Scientist: The target is the bacterial BREX-3 system P-loop-containing protein BrxF: MKLLSTLIKSFNVNMDLLKKITIPIIFCSLEPRLIKLIDECKYQKLSLNLELSKTLLKKEIHNRTQFVTDEVMEIVNSKHGPIFLIDYEMLFDPRYQIDVIKLFCELSRKTQIIVKWCGTFEDNHLIFATPDYSDYHSYNINNYQIICVN

The starting minibinder is: MSAEERFEKFLELLKEAVIDGEEYKETEKKIEEAKKTGESVVVQVDVKDLTPKEKKEIKQALKNSGIKIAVTLRNKKKNHADFFFSGDQ

All structures and outcomes here are model predictions, not experimental results.

What do the binder substitutions F85Y and D88S do in the first round?

Colleague: Computed binding goes down. In the binder's third strand, F85 rests against the target's S53, L56, L57 and M90, and tyrosine keeps all but M90. In the following loop, D88 forms salt bridges with the target's R64 and R95, whereas serine only grazes R64. Lost charge pairing and a hydroxyl in a greasy patch are both plausible costs. We keep the starting design as the parent, the best so far.

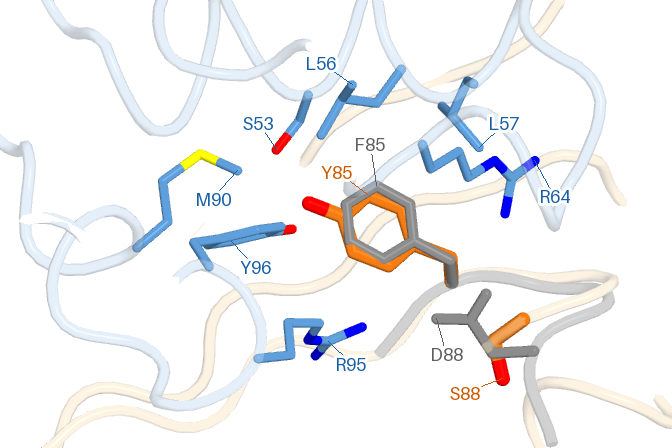
F85Y and D88S near the target's L56, L57, R64, M90 and R95, with old side chains gray, new ones orange and target residues blue. Each close-up shows one of several predicted models, with close polar atoms joined by dashes; only those that persist from model to model count as bonds in the text.

Scientist: What about K78N with H80Q?

Colleague: The modelled interaction gets much weaker. The binder's K78, in the loop before the third strand, lies against the target's Y133, which the shorter asparagine hardly reaches. Binder H80 contacts Y133 and hydrogen-bonds to the target's D135. Glutamine still meets Y133 but loses D135. This region seems important, though the blame can't be divided. Neither substitution stays.

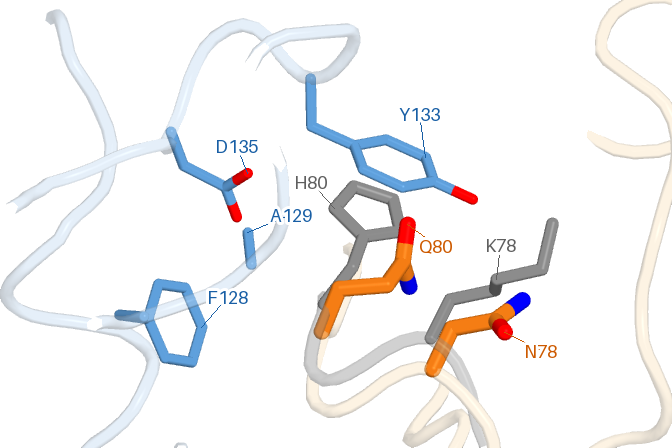
K78N and H80Q beside the target's A129, Y133 and D135.

Scientist: And N79E, in the binder's third strand?

Colleague: The predicted effect is negative, so it is dropped. Asparagine hydrogen-bonds to the backbone of the target's C118 and touches G119 and F128. Glutamate keeps G119 and a backbone-to-backbone bond with the target's A129, but loses the rest. A negative charge may be hard to accommodate against this stretch of backbone.

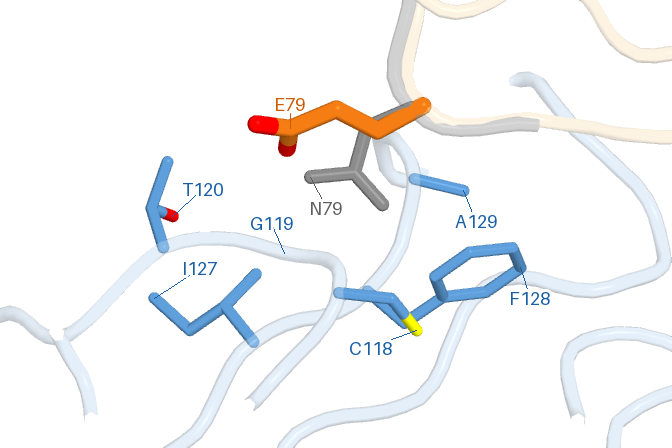
N79E among the target's C118, G119, F128 and A129.

Scientist: How do H80Y and F83R fare together?

Colleague: This design is far less likely to bind, by the model. Tyrosine at binder position 80 touches the target's Y133 but gives up the hydrogen bond to D135. Further along the strand, F83 lies against the target's N49, E89 and M90, with its backbone bonded to R95. Arginine keeps only M90 and adds a salt bridge to the target's D93. Both large drops so far involve losing H80's bond to D135, which is suggestive, but each includes another substitution. The parent stands.

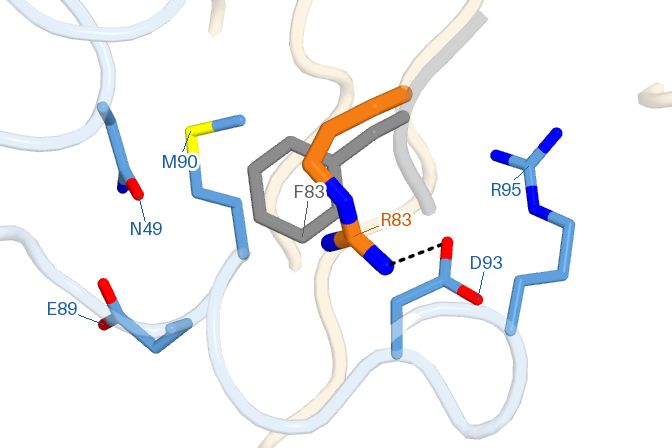
F83R with the target's N49, E89, M90, D93 and R95.

Scientist: What happens with T72I and G87D?

Colleague: Computed binding goes up, and both enter the parent. In the binder's second strand, T72 scarcely reaches the target's N49, while the larger isoleucine settles against it. Binder G87 has no side chain to offer, and aspartate in that loop makes a salt bridge with the target's R64. Better packing, charge pairing or both could explain the gain. It comes despite some losses, including binder N79's hydrogen bond to the target's C118.

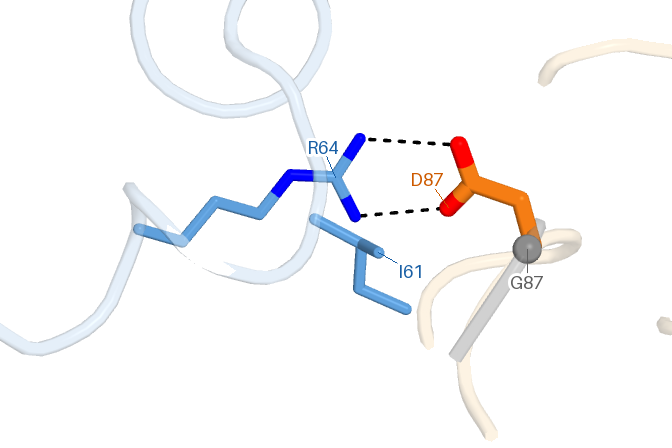
G87D next to the target's I61 and R64.

Scientist: On that parent, what do V41L and N79Y give?

Colleague: Computed binding stays about level, and neither is kept. In the binder's first strand, valine and leucine alike just brush the target's L57. Tyrosine at binder position 79 extends the contact from the target's G119 to C118 and T120, preserving the backbone bond with A129. A bulky neutral ring appears to fit, with no evident benefit.

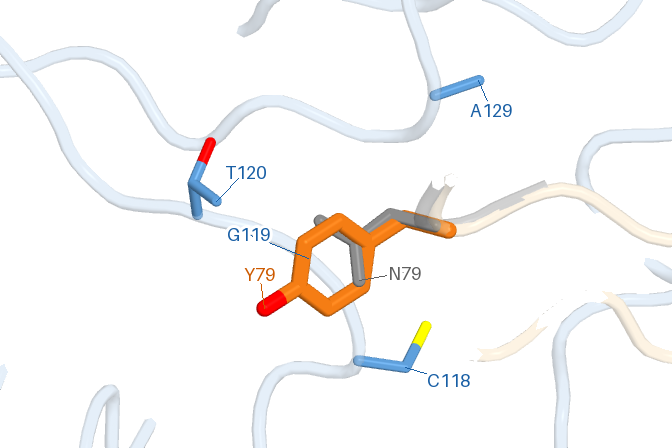
N79Y alongside the target's C118, G119, T120 and A129.

Scientist: What does V42K do, in the binder's first strand?

Colleague: The modelled interaction gets weaker. Valine sits against L50, S53 and K54 on a target helix. Lysine loses S53 and brings a positive charge close to K54, itself positive. I infer that a compact, uncharged side chain suits this spot better. V42 remains.

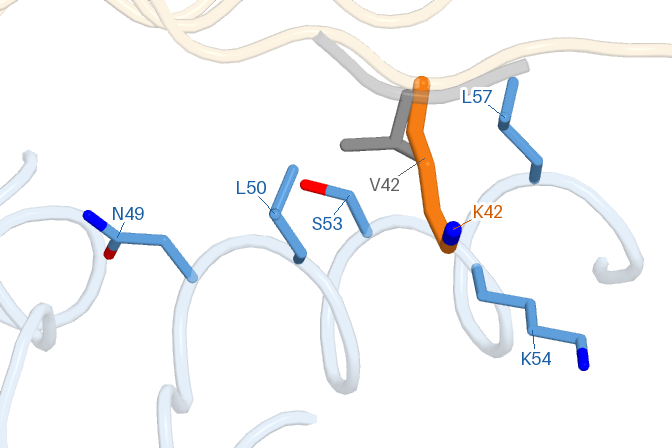
V42K facing the target's L50, S53 and K54.

Scientist: And R74K with N75R, in the binder's second strand?

Colleague: The predicted effect is negative, so both are set aside. Lysine preserves R74's salt bridges with the target's D87 and E89. Binder N75 only skims the target's Y133, and arginine finds no lasting partner. Elsewhere, the backbone of binder A81 loses its hydrogen bond to the target's D135. That loss may matter, or lysine may pair less well than arginine's broad charged group, but the contacts don't settle it.

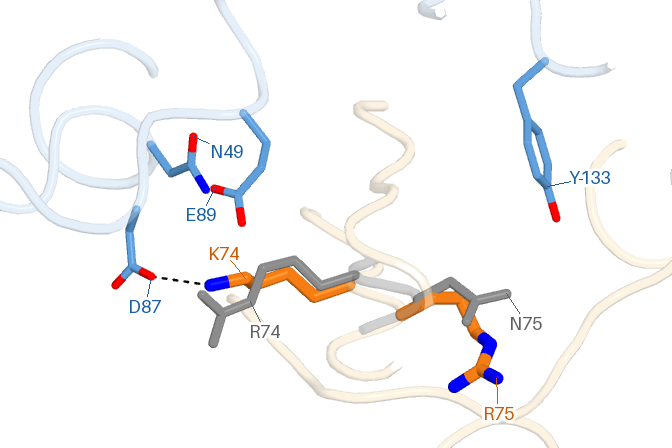
R74K and N75R near the target's D87, E89 and Y133.

Scientist: What comes of S40H with D88S?

Colleague: The design is less likely to bind, by the model. Histidine at binder loop position 40 meets the target's L57 more fully than serine does, although binder K68 loses its hold on L57. Serine at binder position 88 forfeits the salt bridges to the target's R64 and R95. Both designs containing D88S decline, which points to a useful negative charge there without isolating it. The parent is unchanged.

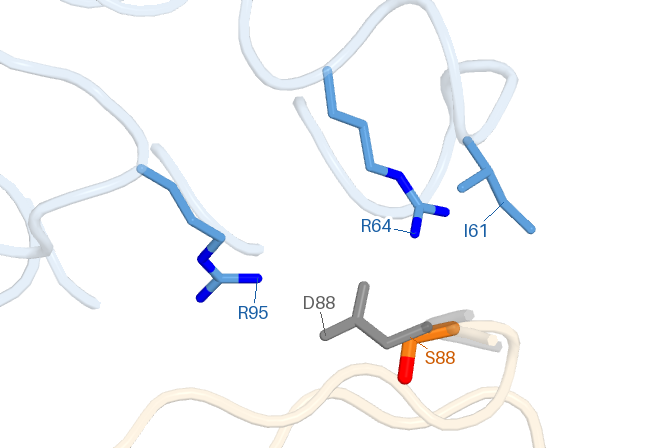
D88S with the target's I61, R64 and R95.

Scientist: How about D88E alone?

Colleague: The modelled interaction gets stronger, and E88 joins the parent. Glutamate retains the salt bridges with the target's R64 and R95 and also leans on its I61. The extra methylene probably lets the side chain cover some hydrophobic surface while its charge still reaches the arginines.

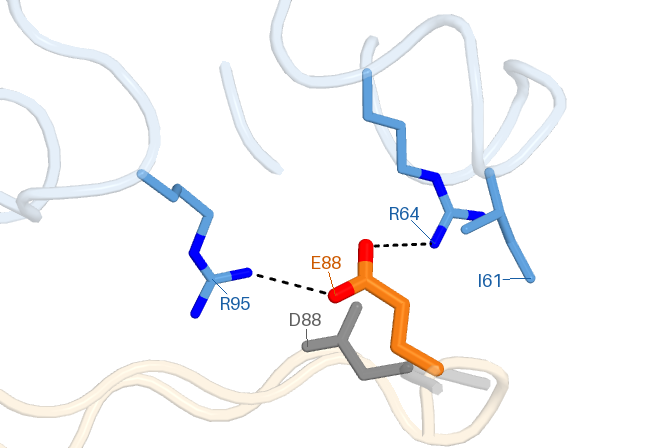
D88E beside the target's I61, R64 and R95.

Scientist: What does F83V change?

Colleague: The predicted effect is roughly neutral, so F83 stays for this round. In the current parent, it touches the target's M90 and bonds through its backbone to R95. Valine does the same, and binder A81 gains contact with the target's E89. The aromatic ring seems dispensable here.

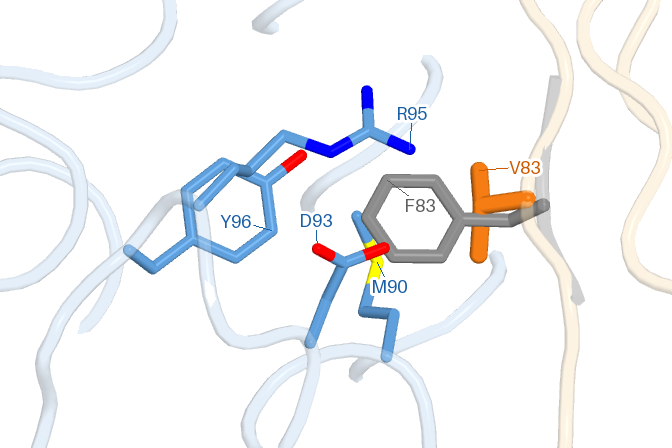
F83V near the target's M90 and R95.

Scientist: And E88W?

Colleague: Computed binding falls. Tryptophan spreads over the target's I61, R64, T65, R95 and Y96, touching more than glutamate does, but it cannot form salt bridges. Charge pairing with those arginines appears to be worth more than the added surface. We keep E88.

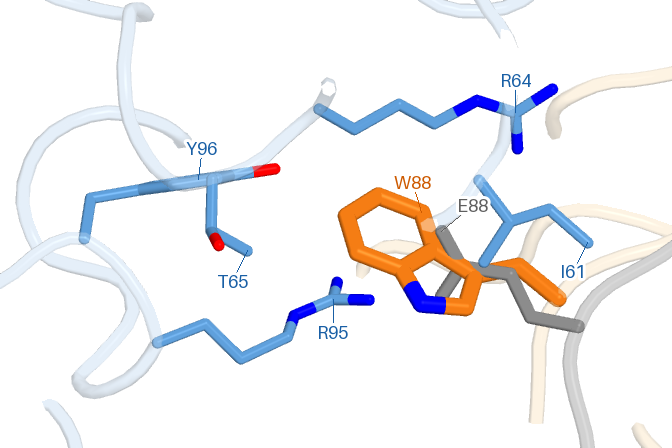
E88W among the target's I61, R64, T65, R95 and Y96.

Scientist: What is the result of I72A with F83Y?

Colleague: The predicted effect is strongly negative, and both are discarded. Alanine at binder position 72 is too short to keep isoleucine's contact with the target's N49. Tyrosine at binder position 83 adds contact with the target's E89 and a hydrogen bond to the backbone of M90, while binder R74 loses its salt bridge with E89. The gap at 72 or the hydroxyl disturbing R74 could be responsible, and this round can't separate them.

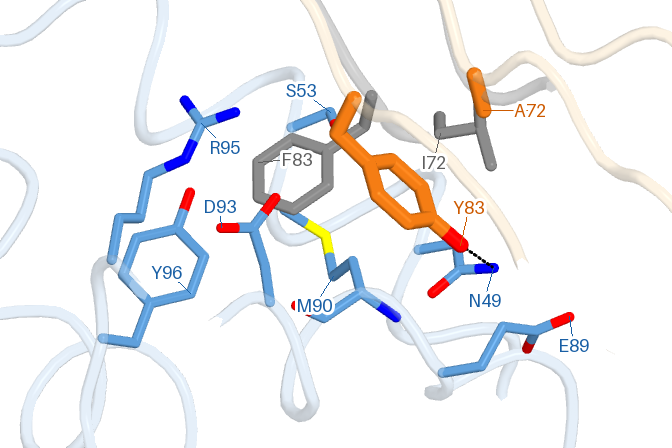
I72A and F83Y with the target's N49, E89, M90 and R95.

Scientist: How does the model treat S40D with F83T?

Colleague: It makes this design more likely to bind, and both substitutions carry forward. Aspartate at binder position 40 lies at the edge of the target's L57 and K58, where it might feel the lysine's charge, though no salt bridge appears. Threonine at binder position 83 keeps the contact with the target's M90 and the backbone bond to R95, and binder A81 now meets the target's E89. The neutral F83V shows that same pattern, so the contacts don't really explain the gain.

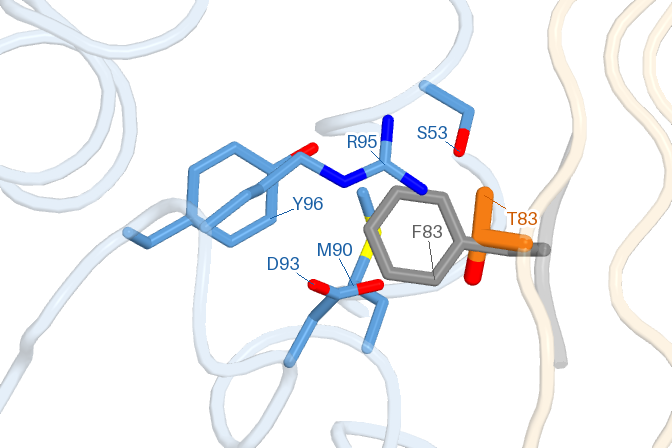
F83T beside the target's M90, D93 and R95.

Scientist: What about V41Y?

Colleague: The modelled interaction is essentially unchanged, and valine stays. Either side chain makes only glancing contact with the target's L57. Together with the earlier leucine variant, this suggests that binder position 41 contributes little to the interface.

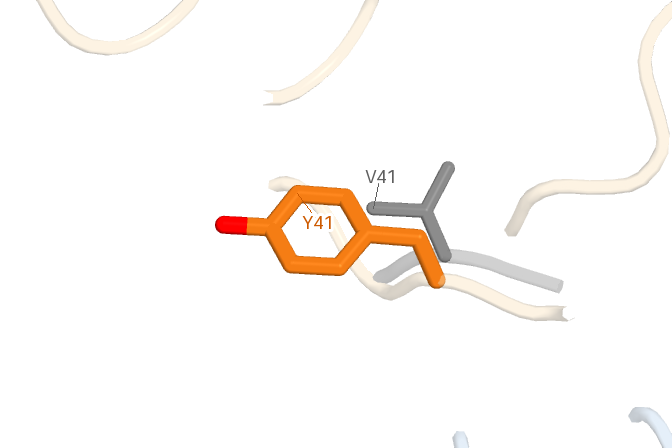
V41Y, with no target residue close enough to be drawn.

Scientist: And V42N with K68R?

Colleague: Computed binding holds about steady, so neither is adopted. Asparagine at binder position 42 trades some packing for hydrogen bonds to the target's S53 and the backbone of L50, and still touches K54. In the binder's second strand, arginine keeps K68's hydrogen bond to the backbone of the target's L57 but no longer packs against that residue. Both sit near the like-charged target R64. Gains and losses may cancel, or both substitutions may be harmless.

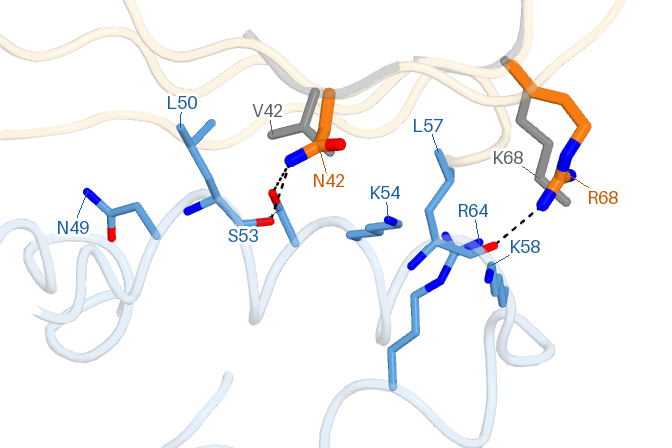
V42N and K68R along the target's L50, S53, K54, L57 and R64.

Scientist: What does N79Q do?

Colleague: The design is about as likely to bind as the parent, by the model, and N79 remains. Glutamine keeps the contact with the target's G119 and the backbone bond with A129, and adds F128. It is nearly glutamate's shape without the charge, which supports charge as the trouble with N79E, although the parents differ.

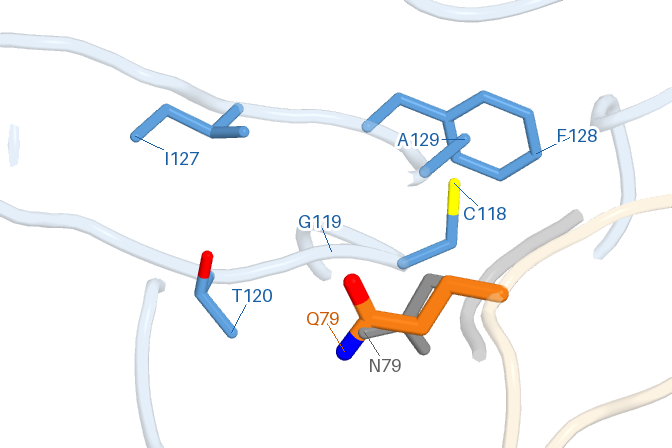
N79Q near the target's G119, F128 and A129.

Scientist: Which design comes out best overall?

Colleague: The one carrying S40D, T72I, F83T, G87D and D88E. Its computed binding is far better than the start's, and its interface is predicted with confidence: MSAEERFEKFLELLKEAVIDGEEYKETEKKIEEAKKTGEDVVVQVDVKDLTPKEKKEIKQALKNSGIKIAVILRNKKKNHADTFFSDEQ

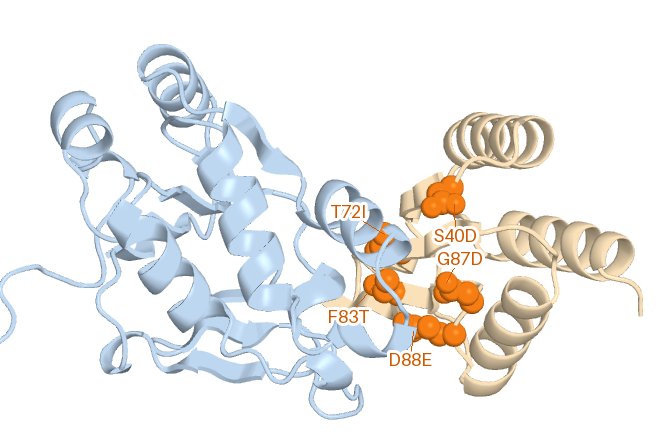
The whole final complex, with the target pale blue, the binder pale orange and side chains that differ from the start as orange spheres.

Scientist: So what does this target want from a binder?

Colleague: The predictions favor acidic side chains at binder positions 87 and 88, facing the target's R64 and R95. The clearest evidence is at 88, where glutamate beats both aspartate and tryptophan.

They also favor a third strand whose backbone bonds from 79, 81 and 83 to the target's A129, D135 and R95. The best design has binder K78 and H80 against the target's Y133, with H80 also bonding to D135, and binder R74 paired with the target's D87 and E89. Along the target's helical surface, it places V42 by S53, I72 on N49, and F85 on L56 and L57. Most of these side chains were tested only in pairs, so their individual shares are uncertain.

Binder position 83 can be small and branched, 79 accepts varied neutral side chains, and 41 is permissive. The predictions argue against lysine at 42, glutamate at 79 and removing the charge at 88. More tentatively, avoid replacing H80, shrinking I72, or putting arginine or tyrosine at 83, since each features in a large predicted loss.